Researcher: The target is sirohydrochlorin cobaltochelatase from Methanosarcinales, possibly a single domain of it: MDEIGILVMGHGSKLPYNKEIVESVAKNLAKKHDIRVQTAYMGMNEPSIEEGLRMLAETGVKRIVAVPIFLAHGVHTLKDIPRVLGVSEGKTESITVNGNTVEVSYAGPLGADERIADIAFSRVQEVL

The starting nanobody is: QVQLQESGGGLVQAGGSLRLSCTTSGLTSGIEDMSWFRQAPGEEREFVGAIEVSNGNTDYADSVKGRFTISRDNAKNTFYLQMNSLKTEDTAVYYCAALVNDPDYPNLYHNYWGQGTQVTVSS

A model of the two together, with the target as the first chain:
């Protein structure tokens, strides 16, 4: 695990809510799994995906797994993010950042996971 | 850098109680959460529980929920793990960890670790 870093990617927003979710995910991943976790955004918040990738690579990790905090695939996860990363979903590519060679993998979005239904039911309960 | 020091480990009979302490020093302003982990010989280190520094919210692994309590003393930069109803399977080296937002790499999150303290629960 010392050689792996996670790039947690959000859409970004002028409102605080997307950033709050992405930061919460990043903190919990880092806390519970003892992995370096960098947040990044497609726009409107910093760092950008390119900047976040560069910063995480500079920490000396050998592999970066980029994970989009999106419920489902869309134009961003299928087109925009792979283009910026230079890596297709489920694939791994070597990149060089400031003389550091690092492998980058692009993971899929959250998708149809039963745990999302549990969260949704909690939201239902809060208003009963 | 953040420096962490655990204390309070020892030998205790099953059913007993023990309180561990974790004292923080150095650059502590970036700490988001304080956590406890444990590791038995030949096993992977496992999450025990955490407390969020800003609001005091706690979270626990299922195996210790209802038996272990994390608390803090803000005046002394000390975090505690109160372990009650101890079982022999609780025998492990216990580690304190501080989750930080790295001061050199904004929006980078990772743990700093203490050296560990041994807890042995005898039958």
């Amino acid at each position: 695990m010392d050689e792996i870093g996670i790039l947690v990617m959000g859409h970004g927003s002028k409102l605080p809510y997307n950033k709050e979710i992405v930061e919460s995910v990043a903190k919990n991943l880092a806390k519970k799994h003892d992995i370096r976790v960098q947040t990044a955004y497609m726009g409107m918040n910093e760092p950008s995906i390119e900047e976040g990738l560069r910063m995480l690579a500079e920490t000396g990790v050998k592999r970066i797994v980029a994970v989009p905090i999106f419920l489902a695939h869309g134009v961003h996860t299928l087109k925009d993010i792979p283009r910026v990363l230079g890596v297709s979903e489920g694939k791994t590519e070597s990149i060089t950042v400031n003389g550091n060679t690092v492998e980058v993998s692009y993971a899929g979005p959250l998708g149809a996971d039963e745990r999302i239904a549990d969260i949704a039911f909690s939201r239902v309960q809060e208003v009963l | 850098q953040v420096q962490l020091q655990e204390s309070g480990g020892g030998l205790v009979q099953a059913g007993g109680s023990l309180r561990l302490s974790c004292t923080t020093s150095g650059l502590t302003s970036g700490i988001e959460d304080m956590s406890w982990f444990r590791q038995a010989p030949g096993e992977e280190r496992e999450f025990v529980g955490a407390i969020e520094v800003s609001n005091g919210n706690t979270d626990y692994a299922d195996s210790v929920k209802g038996r272990f309590t994390i608390s803090r003393d803000n005046a002394k930069n000390t975090f505690y793990l109160q372990m009650n109803s101890l079982k022999t399977e609780d025998t492990a080296v216990y580690y304190c960890a501080a989750l930080v937002n790295d001061p050199d790499y904004p929006n980078l999150y990772h743990n700093y670790w203490g050296q560990g303290t041994q807890v042995t629960v005898s039958s």

Where do they meet?

Modeller: All structures and binding effects here are computed predictions, not measurements, and numbering runs sequentially along each chain. The nanobody's CDR3 pairs backbone to backbone with the target strand V37 to T39. Beside it, a target helix presents K27, K31 and K32 to the binder's E32, D33 and D59, while binder L99 rests against K27, A30 and K31.

Researcher: How would you describe the impact of N107→D/Y109→F on binding?

Modeller: Positive, the prediction says. Binder D107 keeps its backbone pairing with target T39 and adds a hydrogen bond to it, though it sits near the like-charged target E23. F109 lies against target A26 and K27 just as tyrosine does, so the hydroxyl seems dispensable. Either substitution could be responsible, and this candidate becomes the parent.

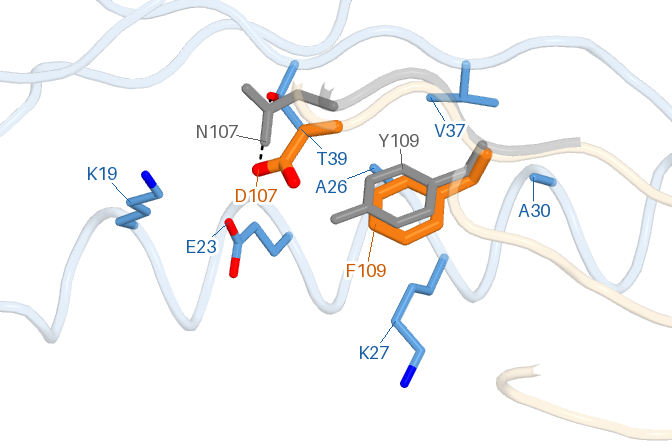
N107→D and Y109→F near target E23, A26, K27 and T39, with old side chains gray, new ones orange and target residues blue. Only one of the repeated predictions is pictured each time, with dashes for its possible hydrogen bonds; only those that persist from model to model count as bonds in the text.

Researcher: What does E32→Q/L99→W/F109→T do to binding strength?

Modeller: Predicted strength falls sharply, and no reliable bound structure emerges. In the parent, all three positions touch target K27. Glutamine removes a charge, tryptophan may crowd the helix, and threonine gives up the ring, but their effects cannot be separated.

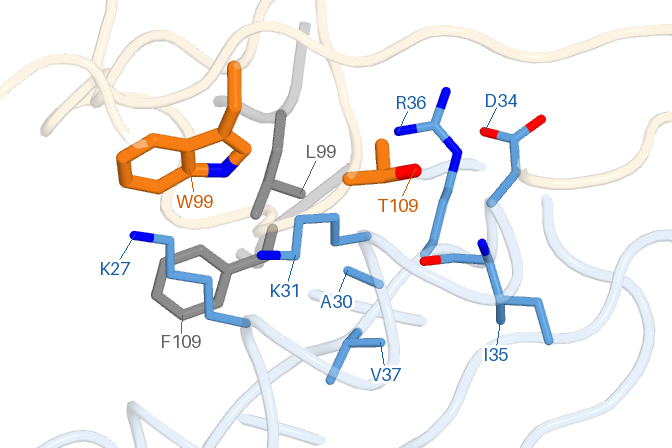
L99→W and F109→T beside target K27, A30, K31 and V37.

Researcher: Is A50→W/L99→W/Y105→I/P106→L a stronger binder than the parent, or a weaker one?

Modeller: A much weaker one, as modelled, with no trustworthy placement. Binder A50 and L99 both touch target K31, so two tryptophans may overfill that space. The other substitutions alter the stretch of CDR3 lying against target M55 and remove a proline that may hold its shape.

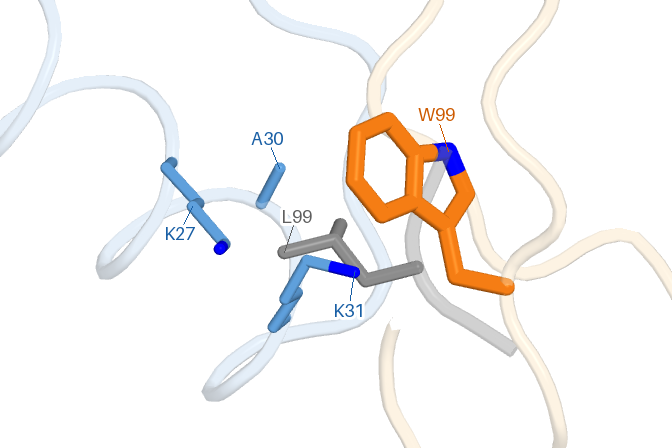
L99→W beside target K27, A30 and K31.

Researcher: How would you describe the impact of E32→K/D107→E/L108→R/N111→D?

Modeller: Strongly negative, most likely, and the binder's position becomes uncertain. Charge repulsion is a plausible cause. On the parent's geometry, lysine would face target K27, glutamate would lie near E23, and arginine would replace a leucine touching R36. Binder N111, which hydrogen-bonds to the helix backbone, also loses its side-chain donor.

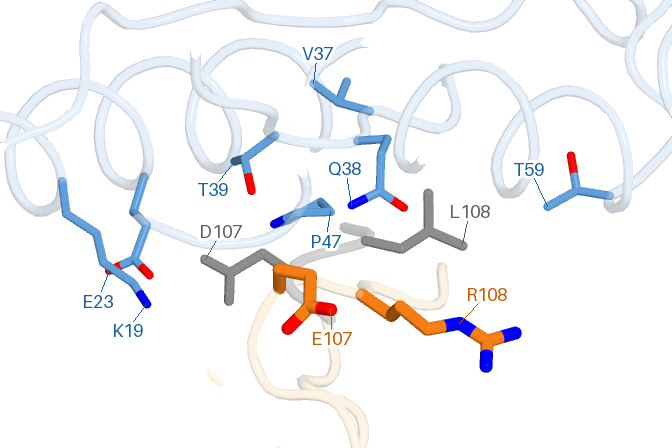
D107→E and L108→R, overlaid on the parent's pose, near target E23, Q38, T39 and T59.

Researcher: Identify the effect of A50→E/L99→I/L108→A on binding strength.

Modeller: Computed strength drops steeply, even though binder E50 gains a salt bridge with target K31 and I99 keeps leucine's partners. A108 touches only target Q38, losing R36 and V37, and the framework's F37 and F47 come away from target K32. I infer that the new polar contacts cannot make up for the lost packing.

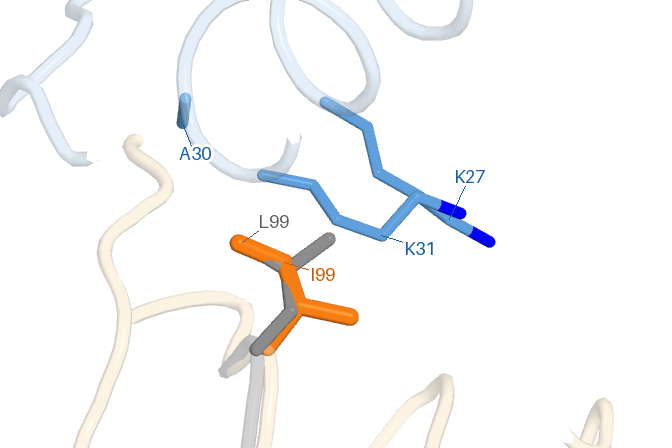
L99→I beside target K27, A30 and K31.

Researcher: Is L99→D/P106→T stronger or weaker than the parent?

Modeller: Far weaker in the prediction, which finds no dependable pose. Aspartate might look suited to target K27 and K31, but leucine probably covers their hydrocarbon stems along with A30, something a short charged group does poorly. Losing the proline beside target Q38 and M55 may also matter.

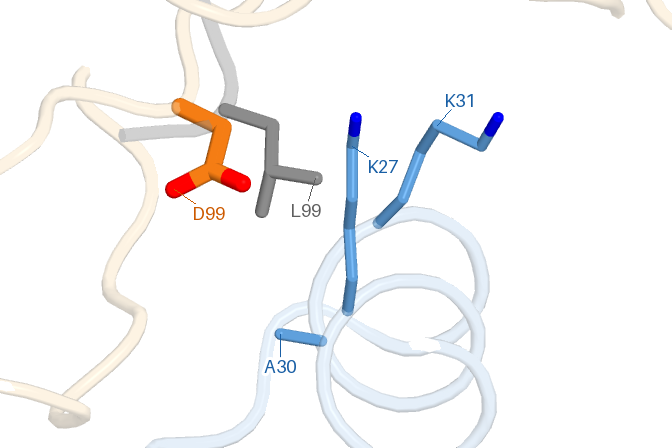
L99→D beside target K27, A30 and K31.

Researcher: What is the impact of Y105→R/D107→G/F109→W?

Modeller: Positive, most likely. Binder W109 keeps the contacts with target A26, K27 and V37 and adds a hydrogen bond to E23, which its ring NH can donate and phenylalanine cannot. G107 removes the negative charge near E23 while still pairing with target T39. R105 only grazes target M55 and T59, where tyrosine packs. Elsewhere, binder D33 gains a salt bridge with target K27, and W113 loses its hydrogen bond to target D34. The three substitutions go forward together as the new parent.

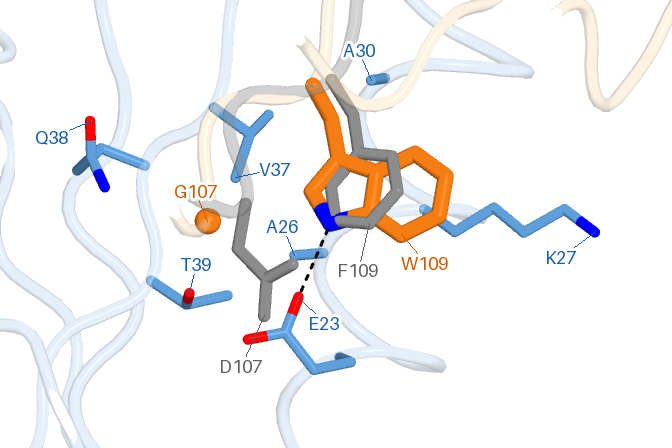
D107→G and F109→W near target E23, A26, K27, V37 and T39.

Researcher: What happens to binding strength with E32→N/H110→Y?

Modeller: It is predicted to stay about level. Binder Y110 lies against target R36, which histidine scarcely reaches, but N32 gives up the salt bridge with target K27. The effects may cancel, or both may be small. The parent stays.

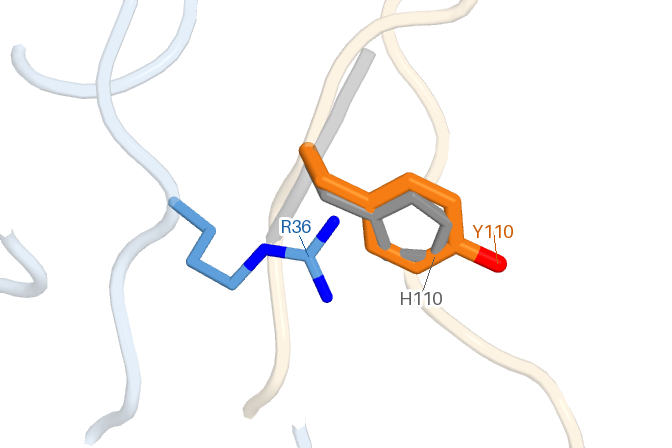
H110→Y beside target R36.

Researcher: Is V53→A/N101→L/H110→Y stronger or weaker?

Modeller: Neither; the modelled binding is about equivalent. Binder position 53 has no lasting target contact either way, and L101 loses only a faint touch on target E23. Here Y110 merely brushes target R36, and binder E52 loses a salt bridge with target K27 at little apparent cost.

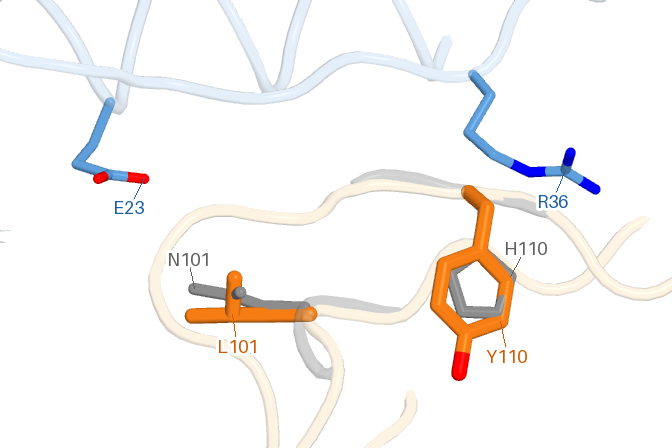
N101→L and H110→Y with target E23 and R36.

Researcher: How would you describe the impact of V53→A/H110→Y alone?

Modeller: Negligible, most likely. Y110 settles against target R36, and binder L108 gains contact with target T59. Aromatic rings often pair well with arginine, but the extra contact brings no clear predicted benefit.

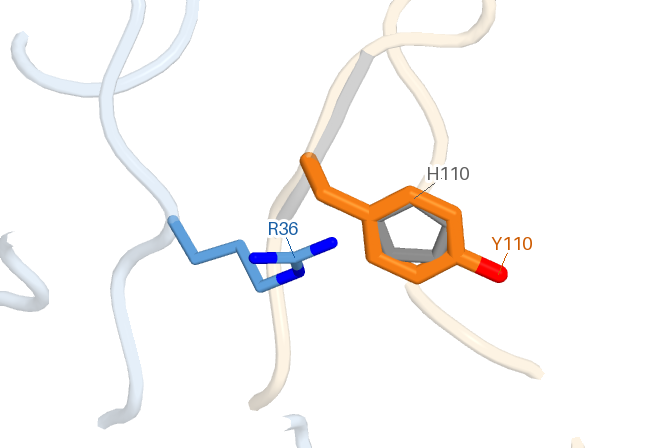
H110→Y next to target R36.

Researcher: Identify the effect of G30→L/V53→A on binding strength.

Modeller: Expected strength is essentially unchanged. Neither binder position holds a contact with the target before or after, which fits that result. The parent stays.

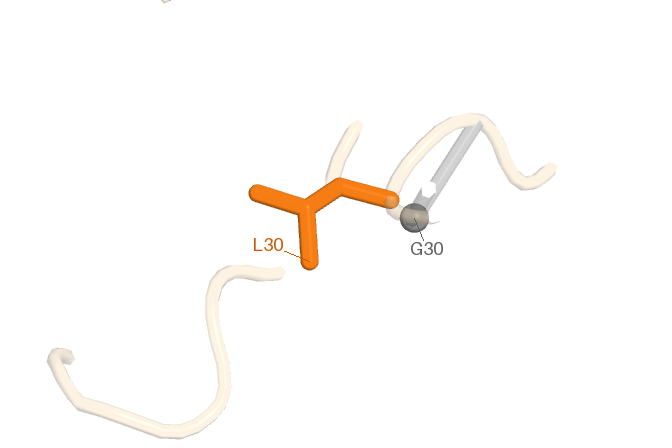
G30→L, with no target residue close enough to be drawn.

Researcher: Is S35→Q/D59→H/G107→A/W109→Y stronger or weaker?

Modeller: Much weaker, by prediction, with no convincing bound arrangement. Histidine removes the acid that pairs with target K32, and glutamine adds bulk near target K31. The other two substitutions alter the segment paired with the target strand and remove the tryptophan that bonds to E23. The starting design has tyrosine at 109, so that alone is unlikely to explain the lost pose.

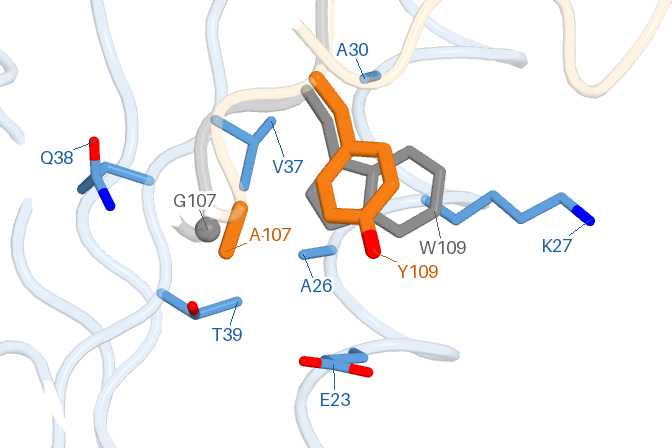
G107→A and W109→Y near target E23, A26, K27, V37 and T39.

Researcher: What is the impact of G30→L/M34→I/D104→N/H110→Y?

Modeller: Positive, according to the prediction. Only Y110 touches the target consistently, resting on R36. Binder R105 now packs against target M55 and hydrogen-bonds to its backbone, and binder F37 shifts from target H33 to D34. Since L30 and Y110 bring no gain in earlier combinations, I34 or N104 may help indirectly by adjusting the loops, but the contacts do not settle it. This candidate becomes the parent.

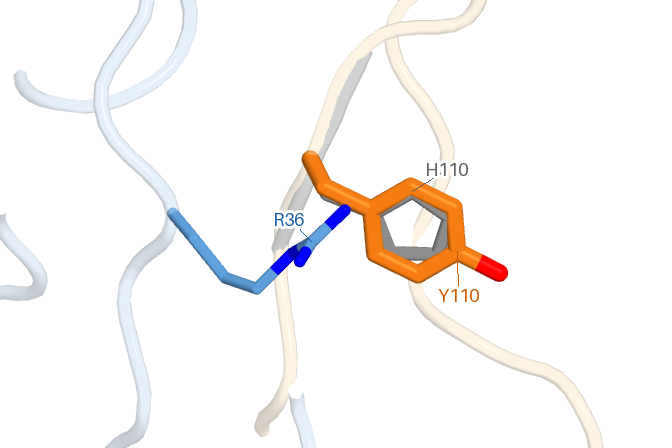
H110→Y alongside target R36.

Researcher: What does E32→Q/G107→L do to binding strength?

Modeller: Predicted strength decreases greatly. Binder Q32 loses the salt bridge with target K27. L107 keeps the T39 pairing and reaches target E23 and P47, but its neighbour L108 loses target R36 and T59, and binder F37 loses target D34. An earlier candidate loses the same salt bridge without harm, so I suspect leucine displaces the loop, though the two substitutions are not separated.

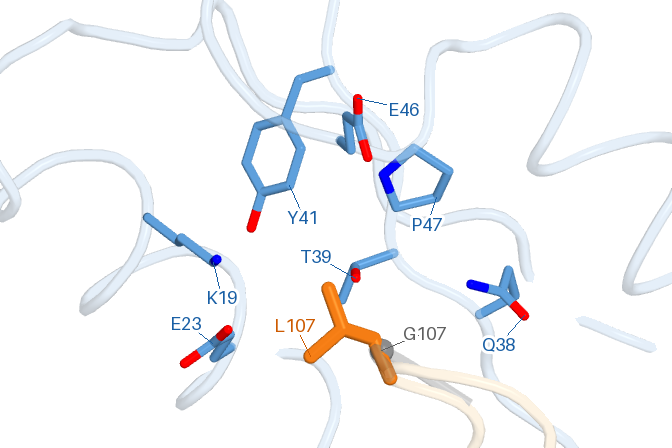
G107→L near target E23, Q38, T39 and P47.

Researcher: Is E32→N/V53→A/N55→S stronger or weaker?

Modeller: Neither; predicted binding roughly matches the parent's, and the parent stays. Binder positions 53 and 55 make no lasting contact. N32 again gives up the salt bridge, perhaps tolerably because the binder's D33 and E52 also pair with target K27.

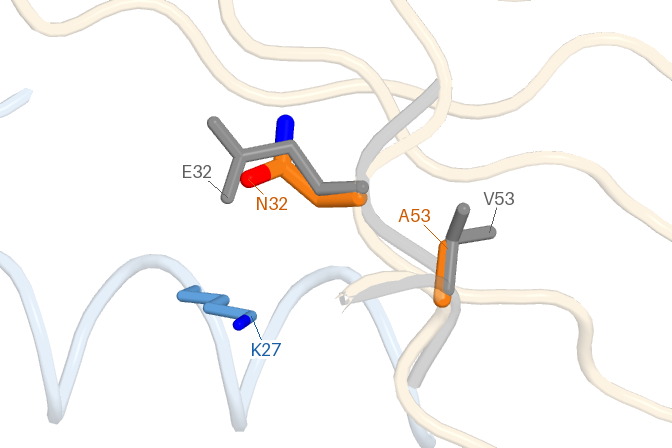
E32→N and V53→A, with target K27.

Researcher: Which design is best overall?

Modeller: The current parent, which carries G30→L/M34→I/D104→N/Y105→R/N107→G/Y109→W/H110→Y relative to the start. It is predicted to bind far better than the starting nanobody, with a confidently modelled interface.

Its sequence is: QVQLQESGGGLVQAGGSLRLSCTTSGLTSLIEDISWFRQAPGEEREFVGAIEVSNGNTDYADSVKGRFTISRDNAKNTFYLQMNSLKTEDTAVYYCAALVNDPNRPGLWYNYWGQGTQVTVSS

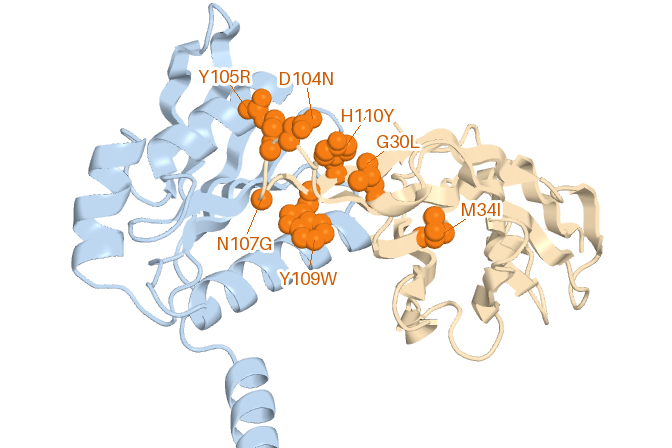
The final complex, with the target pale blue, the binder pale orange and side chains that differ from the start as orange spheres.

Researcher: What does this target want from a binder?

Modeller: The predictions favor a CDR3 whose positions 106 to 109 hydrogen-bond to the target strand V37 to T39. The best arrangement has proline at 106, glycine at 107, leucine at 108 against target R36, Q38 and T59, and tryptophan at 109 covering A26 and K27 while bonding to E23. Arginine at 105 and tyrosine at 110 add contacts at target M55 and R36.

The target's lysine-rich helix suits both packing and opposite charge. The binder's L99, A50, F37 and F47 lie against it, while D33, E52 and D59 pair with the lysines. The acid at binder position 32 appears less essential.

The predictions disfavor candidates that replace L99 or P106, enlarge A50, shrink or charge L108, put leucine at 107, or set like charges face to face. These warnings all come from combined substitutions, so the blame for any one remains an inference.